# A minibinder against an IrrE N-terminal-like protein

## The starting design

The starting design is a helical minibinder of 67 residues that lies across the strands and loops of an IrrE N-terminal-like domain-containing protein from Peptoanaerobacter stomatis. All structures and outcomes here are predictions rather than measurements.

Target sequence, possibly one domain of the protein: MRKEKQAVIELIKKYKTTNVYELCDCLNIDVSFSNIGQLRGFYRYLKRNYFIVINKNLSEKRREFVCAHELGHLILHKDENRILMDTNIHIPNRLENEANRFAIYLIFESLEKWQLRDYTNNELSCITGIPLKYLNELNF

Starting binder sequence: QSKYEKIKELFDKIDPDMSDEDIKKQVKDFLSQFRSPEAADAFVEEAWKDKNYAAFFGAVVSFVLNQ

The two are predicted to dock like this:
Amino acid sequence: MRKEKQAVIELIKKYKTTNVYELCDCLNIDVSFSNIGQLRGFYRYLKRNYFIVINKNLSEKRREFVCAHELGHLILHKDENRILMDTNIHIPNRLENEANRFAIYLIFESLEKWQLRDYTNNELSCITGIPLKYLNELNF
Amino acid sequence: QSKYEKIKELFDKIDPDMSDEDIKKQVKDFLSQFRSPEAADAFVEEAWKDKNYAAFFGAVVSFVLNQ
């Protein structure tokens, strides 16, 4: 089992929810929405607490994916000293792939088993905020 | 130098253990490159009045990107 999936299962087991905003509340992570240009979102650690800022111009479903992606960084990469902003070019790397897998695993836990079994990646992307390219390109 | 690179430089100067006043001062000094010091101070005080870091830094980033 990938570490991203194990982390998601442990969070859901502990806090009894698949809702990303409820998970953030349980973890004392402040979430806010702002017009941040081309950035999808970012996170920071400050004053013994984490916060996430999400671009308010995204659809509700895409905001959920972006929030889950940033939460993935906070769970898996909390010692990261660099702020990875989605500023110019989306440069995939191992840390970004791990955050994307975390977000996808979390969102998948909110779906019915028959949706995961029977839906194509395009259909899954349509009913969630998950970008189709991540469903097509990532290994799970 | 792009606005995103300037924002990264600001975040690199913010120590997680800084006092609220030192954080506000860092942001004020940073914003003074775009506005007069008086206007930067007024912005920081308004953005910080609810003492919420997510909203505060969201407002700061939004301000810079709309310059």

Residues belong to the binder unless labelled as the target's. Helix 1 sets Y4 against target Q38 and L39, and F11 against target F42, R44, I83 and M85. The following loop hydrogen-bonds to target R44 and K47, and D20 of helix 2 forms a salt bridge with that lysine. Helix 4 runs from target L46 and F51 to target N35 and I36. Each trial is compared with the parent sequence, the best design up to that point.

## Helix 4 and the neighbouring helices

Trial 1 changes I to T at position 23 and L to H at position 65. I23 rests on target L46 and K47, and L65 on target I36. The variant ranks worse. H65 touches target I36 and G37 and hydrogen-bonds to the I36 backbone, but T23 has no lasting contact and Y4 loses its bond to target Q38. Either polar replacement may sacrifice useful hydrophobic packing.

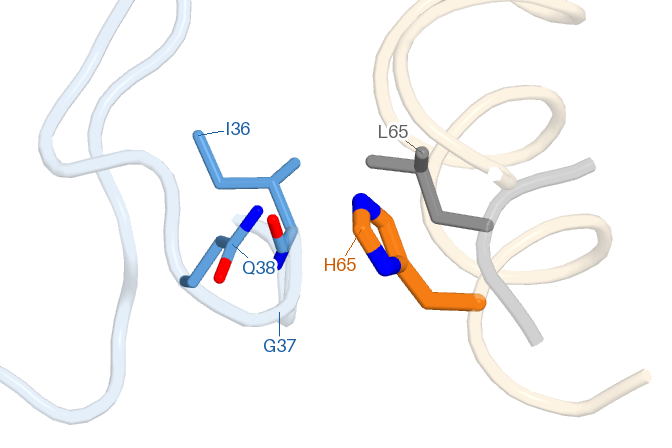
L to H at position 65, with the old side chain gray, the new one orange and target I36, G37 and Q38 blue. Dashes in these pictures mark polar contacts in a single prediction; the discussion ignores those that don't recur across predictions.

In trial 2, the edits are K to E at position 8, which has no persistent target contact, and S to E at position 62, which hydrogen-bonds to the backbone of target N35. The modelled interface improves, and both edits enter the parent sequence. E8 grazes target I89, while E62 lies against target N35. Added negative charge may suit a site bearing arginine and lysine, although neither glutamate forms a salt bridge with the target.

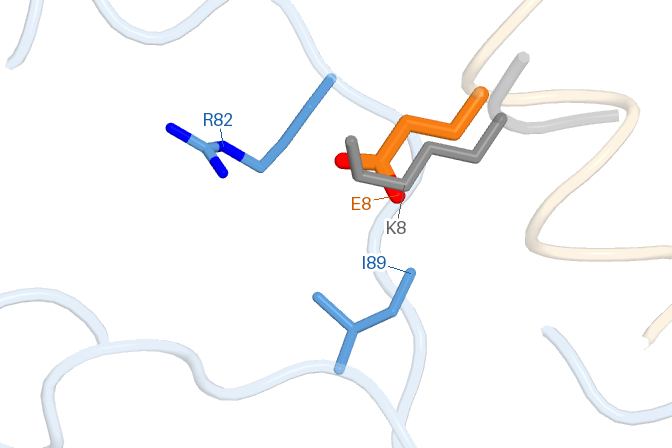
K to E at position 8, with target R82 and I89.

Trial 3 pairs A to G at position 55 with E to S at position 62. A55 brushes target S32, and E62 contacts target N35. The modelled interaction gets weaker. G55 keeps the marginal contact, and S62 regains its hydrogen bond. Losing the glutamate could be responsible, but so could glycine, which tends to destabilize helices.

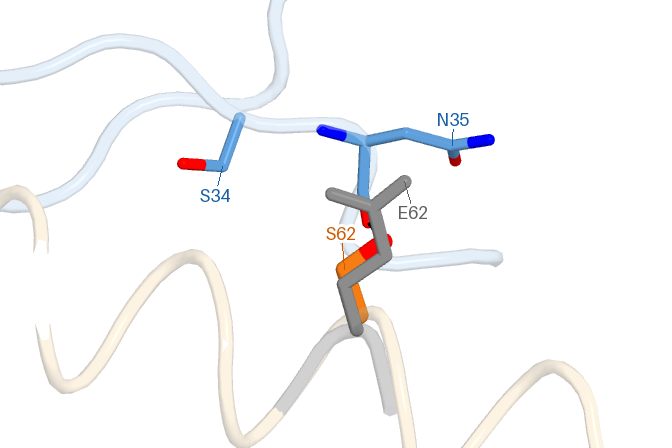
E to S at position 62, with target S34 and N35.

Trial 4 makes Y to E at position 53 and L to W at position 65. Y53 covers target L46, K47 and F51, while L65 meets target I36. This design ranks far worse. E53 gains a salt bridge with target K47 but leaves target F51, and W65 shifts to target G37 and Q38. The hydrogen bonds from Y4 and M18 also disappear. The new charge pair apparently cannot offset these losses.

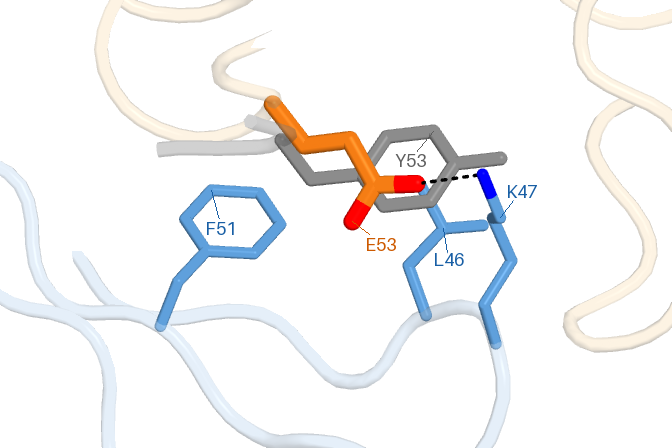
Y to E at position 53, with target L46, K47 and F51.

Trial 5 combines E to Q at position 8, in light contact with target I89, and F to M at position 57, seated on target L46 and F51. The modelled interface deteriorates. Q8 skims target N81, R82 and I83. M57 keeps target F51 but trades target L46 for F42, while I14 picks up target L46. The cost may lie in the missing ring or the missing charge.

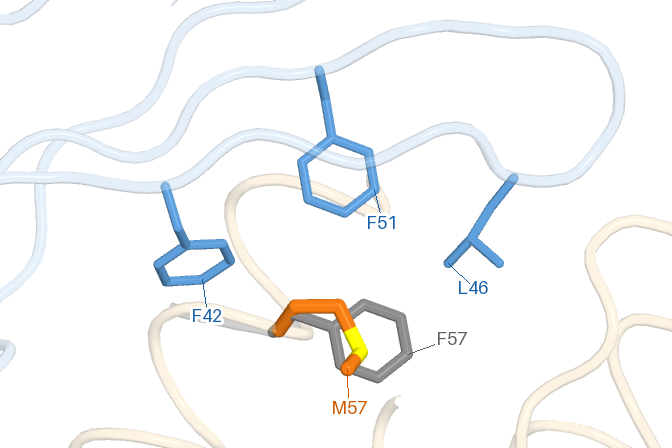
F to M at position 57, with target F42, L46 and F51.

## The hydrophobic patch and its edges

The edits in trial 6 are F to L at position 11 and S to G at position 19. F11 packs against target F42, R44 and I83 and hydrogen-bonds to R44 through its own backbone; S19 brushes target K47. The ranking is essentially unchanged, and the parent sequence stays. L11 keeps only the backbone bond, G19 still brushes target K47, and M18 loses its hydrogen bond. New packing between I14 and target L46 may compensate.

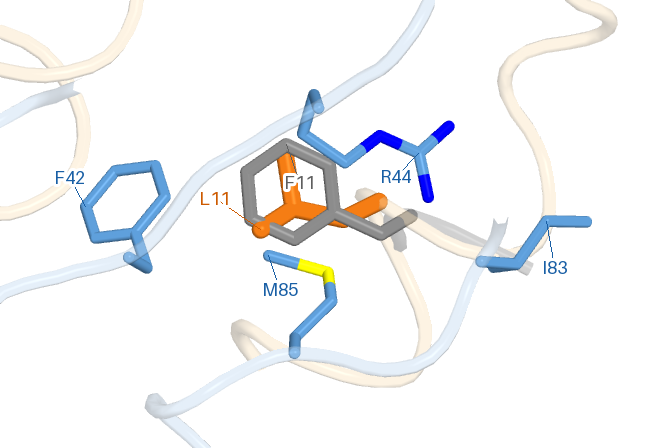
F to L at position 11, with target F42, R44, I83 and M85.

Trial 7 introduces F to Y at position 57, over target L46 and F51, and L to F at position 65, beside target I36. The modelled interaction gets much weaker. Y57 adds target F42 and R44 to its partners, whereas F65 leaves target I36 for G37. A hydroxyl in a largely nonpolar patch and the loss of the isoleucine contact are both plausible causes.

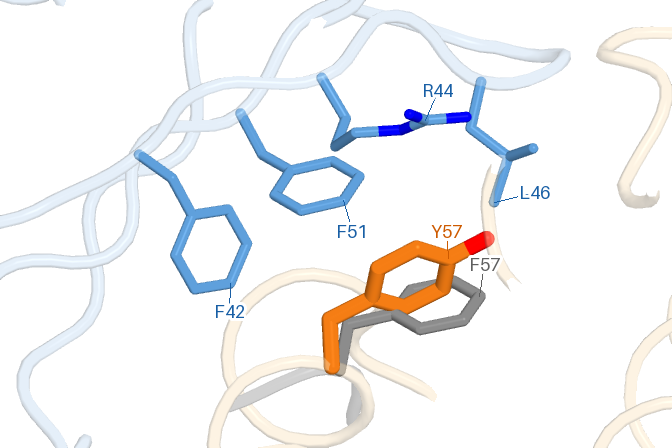
F to Y at position 57, with target F42, R44, L46 and F51.

Trial 8 tests M to Y at position 18, a loop residue whose backbone hydrogen-bonds to target K47. The variant ranks far worse and cannot be placed reliably on the target. With no contacts to interpret, one possibility is that a bulky ring distorts the loop.

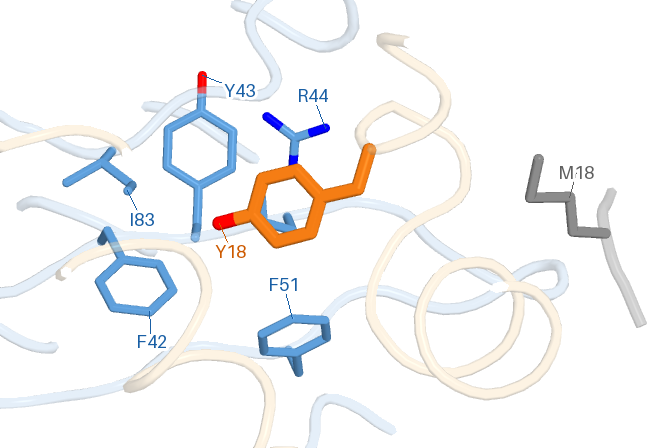
M to Y at position 18, with the variant laid onto the earlier pose beside target F42, Y43, R44, F51 and I83.

In trial 9, the edit is E to K at position 62, next to target N35. The modelled interface deteriorates. K62 keeps that contact, and the G58 backbone gains a hydrogen bond to target S34, but the new lysine sits near target K56. Repulsion between the positive charges is the likely penalty.

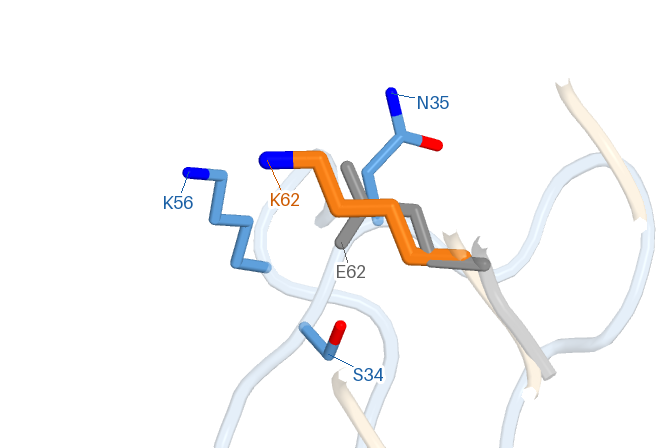
E to K at position 62, with target S34, N35 and K56.

Trial 10 makes M to F at position 18, where the backbone bonds to target K47. The modelled interaction gets far weaker, and no dependable binding pose emerges. Since phenylalanine fares like tyrosine, the ring seems a likelier problem than the hydroxyl.

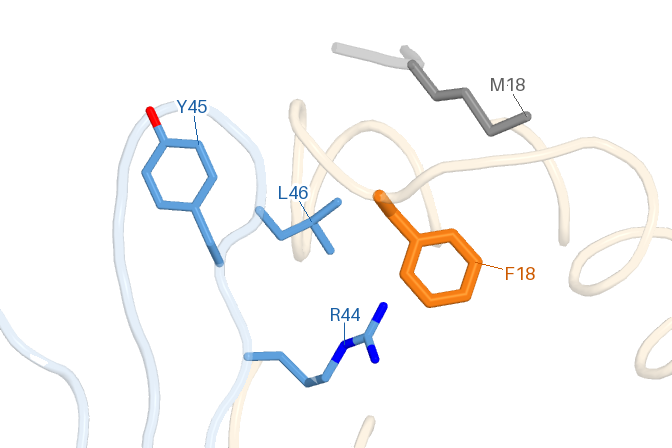
M to F at position 18, with the variant laid onto the earlier pose beside target R44, Y45 and L46.

## Helix 1

Trial 11 joins Y to L at position 4 with N to K at position 52. Y4 hydrogen-bonds to the backbone of target Q38 and rests on target L39; N52 only grazes target D30. The pair ranks far worse, and its placement is uncertain. Leucine cannot make the tyrosine's side-chain hydrogen bond, which may matter, but the lysine could also contribute.

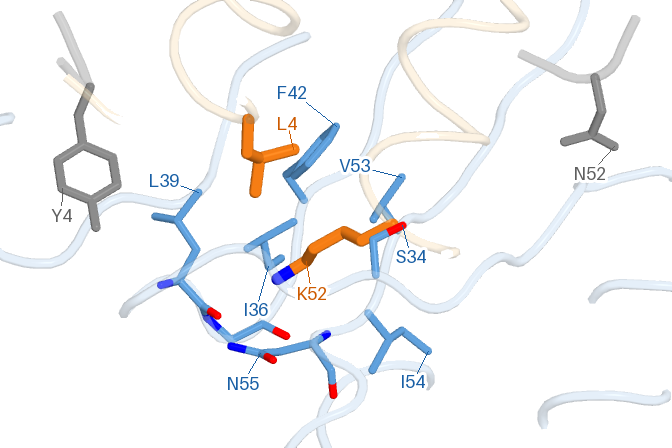
Y to L at position 4 and N to K at position 52, laid onto the earlier pose, with target residues including S34, I36, L39 and F42.

Trial 12 changes F to H at position 11, which lies against target F42, R44 and I83. The modelled interaction gets weaker. H11 retains the backbone bond to target R44 and the contact with target I83, but loses the other packing. Leucine loses packing too, without a net penalty in its paired trial, so histidine's polarity may be the difference.

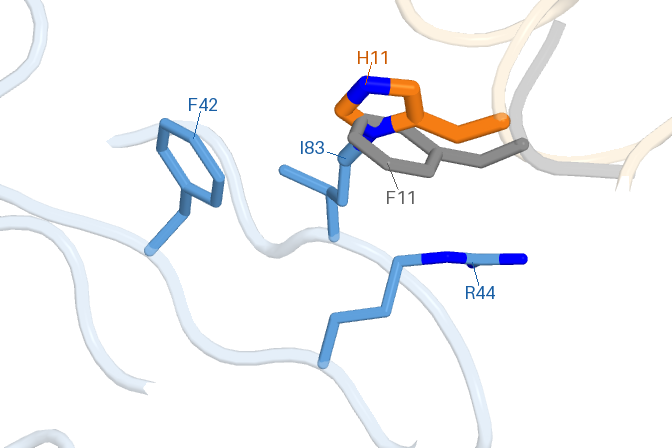
F to H at position 11, with target F42, R44 and I83.

Trial 13 combines F to A at position 11, facing target F42, R44 and I83, with E to K at position 62, facing target N35. The modelled interface deteriorates sharply, leaving no trustworthy pose. The lysine alone costs less in trial 9, suggesting that alanine adds to the loss by leaving hydrophobic surface uncovered.

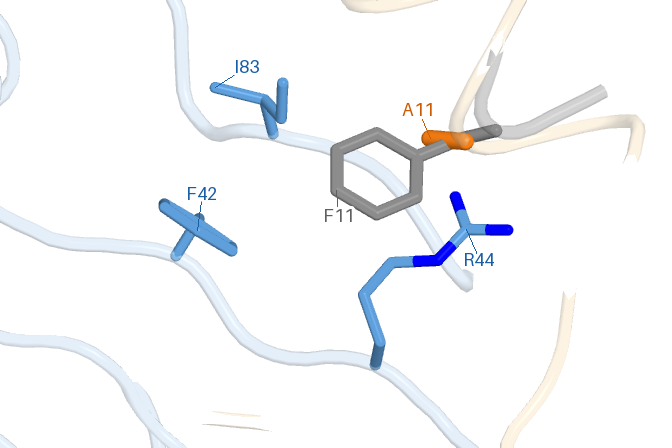
F to A at position 11, with the variant laid onto the earlier pose beside target F42, R44 and I83.

Trial 14 puts F to E at position 11, in the same patch of target F42, R44 and I83. The design ranks far worse. E11 contacts target R44 and I83 and forms a salt bridge with the arginine, but loses target F42 and the backbone bond. Stripping water from a carboxylate here probably costs more than the charge pair returns.

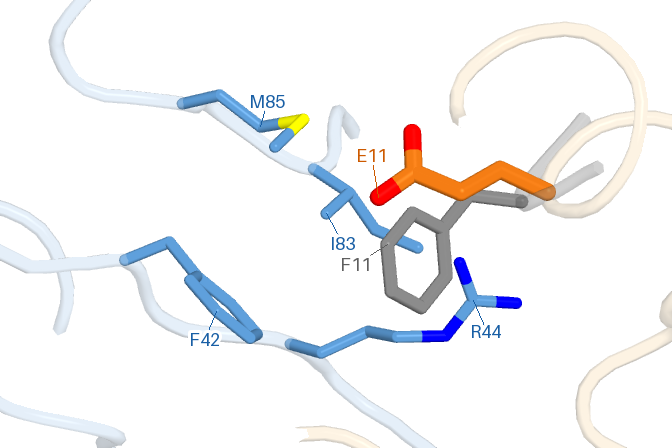
F to E at position 11, with target F42, R44, I83 and M85.

## The loop and the flanking helices

Trial 15 makes M to D at position 18, backbone-bonded to target K47, and V to L at position 61, packed against target I36 and F42. The variant ranks worse. D18 and L61 keep the same partners, so the contacts do not explain the decline.

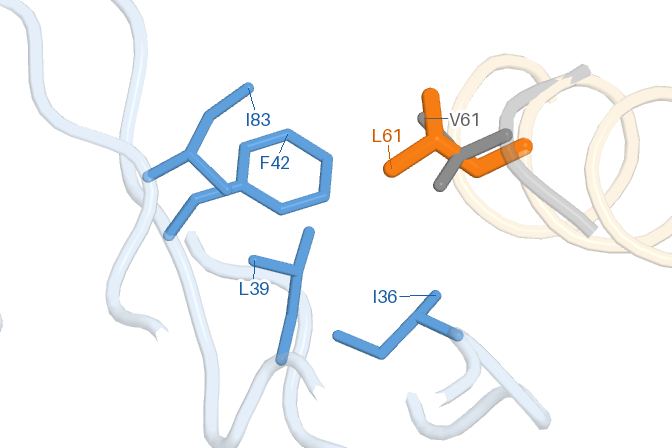
V to L at position 61, with target I36, L39, F42 and I83.

In trial 16, the edit is M to A at position 18, again at the backbone bond to target K47. The modelled interaction gets stronger, and A18 joins the parent sequence. The bond persists, and P16 now packs against target L46. A small, uncharged side chain may let the loop settle more closely, consistent with the results for the aromatic replacements.

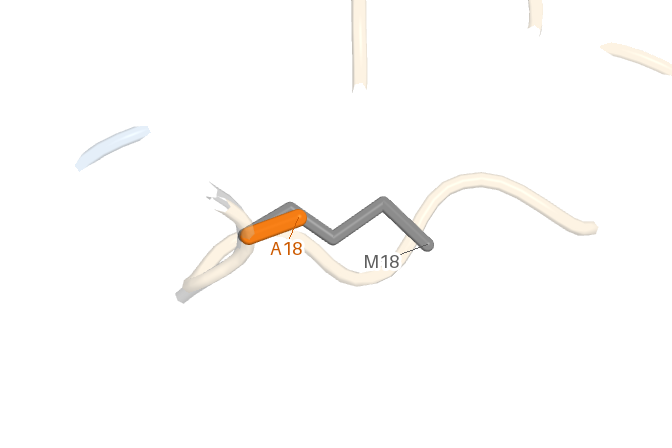
M to A at position 18, with no target residue close enough to draw.

Trial 17 tests L to R at position 65, which rests on target I36. The modelled interface deteriorates. R65 spreads across target N35, I36 and G37, but a flexible, charged side chain is probably a poorer partner for isoleucine than leucine is.

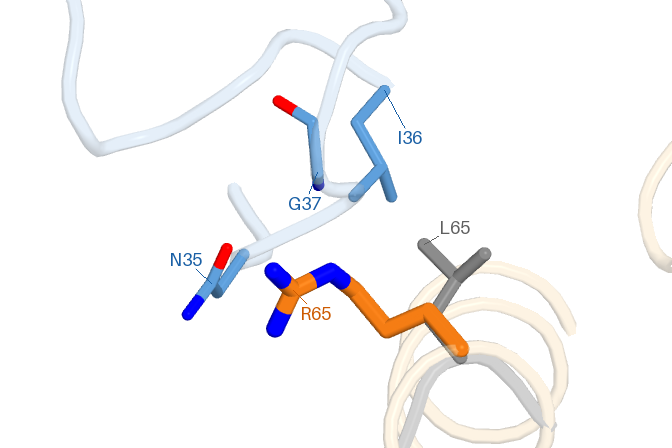
L to R at position 65, with target N35, I36 and G37.

Trial 18 changes I to N at position 14, a loop residue now in only slight contact with target L46. The result ranks far worse. N14 holds no stable contact, D17 gains a salt bridge with target R48, and Y4 loses its bond to target Q38. Such distant changes suggest that I14 helps maintain the binder's shape and seating.

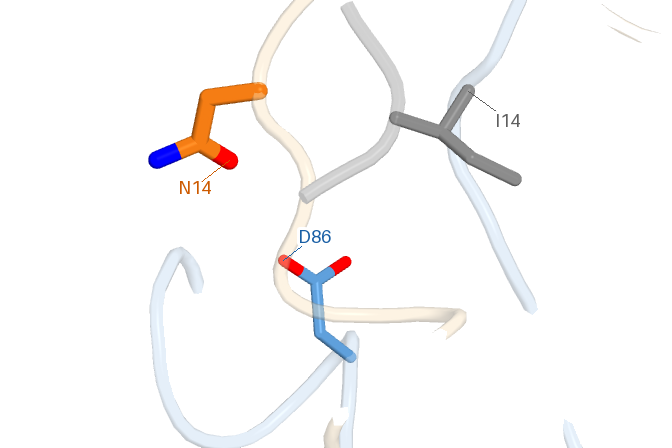
I to N at position 14, with the old binder laid onto the new pose beside target D86.

Trial 19 makes I to L at position 23, against target L46 and K47. The modelled interaction gets weaker. L23 keeps target L46 but loses target K47. The two side chains are equal in size, so the position of the branch probably determines the fit.

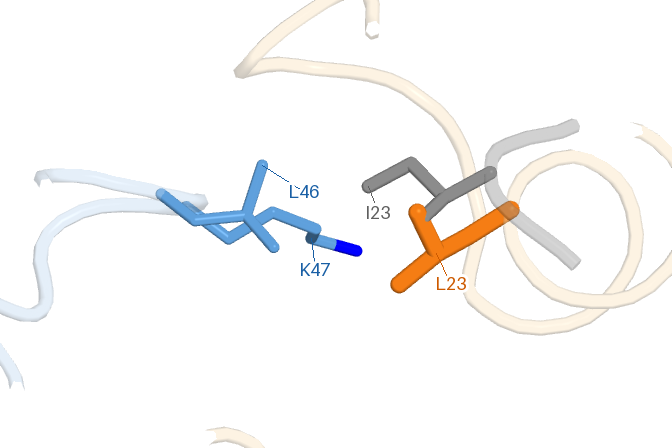
I to L at position 23, with target L46 and K47.

## The whole interface

The best design comes from trial 16 and carries K to E at position 8, M to A at position 18 and S to E at position 62. It ranks far better than the starting design, and its interface is predicted with confidence.

Final binder sequence: QSKYEKIEELFDKIDPDASDEDIKKQVKDFLSQFRSPEAADAFVEEAWKDKNYAAFFGAVVEFVLNQ

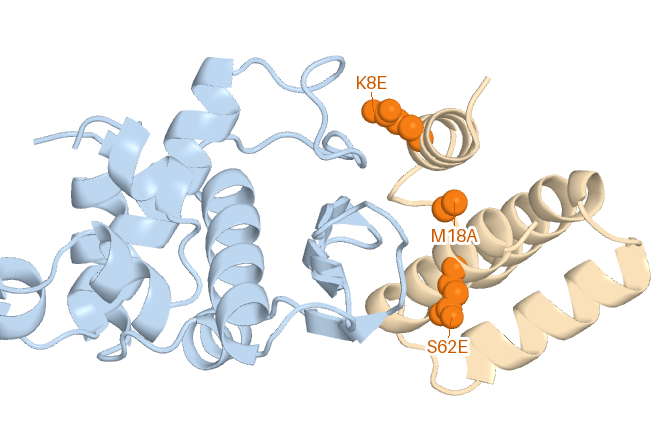
The final complex, with the target pale blue, the binder pale orange and side chains that differ from the start as orange spheres.

The predictions favor nonpolar cover for target I36, F42, L46 and F51, supplied by F11, I23, Y53, F57, V61 and L65. Position 11 suits a sizeable hydrophobic residue, and positions 23 and 65 do best with isoleucine and leucine among those tried. Y4 adds a hydrogen bond to the target Q38 backbone, although its value, like that of Y53, F57 and V61, is tested only through paired edits.

Around target K47, the predictions favor a loop that bonds through the backbone at P16 and position 18, with a small, uncharged residue at 18 and isoleucine kept at 14. The D20 salt bridge remains but is never varied. At the edge, glutamate is preferred to lysine at position 62, near target K56. The predictions argue against aromatic rings at position 18, polar or charged residues at 11, and giving up hydrophobic packing to gain a salt bridge.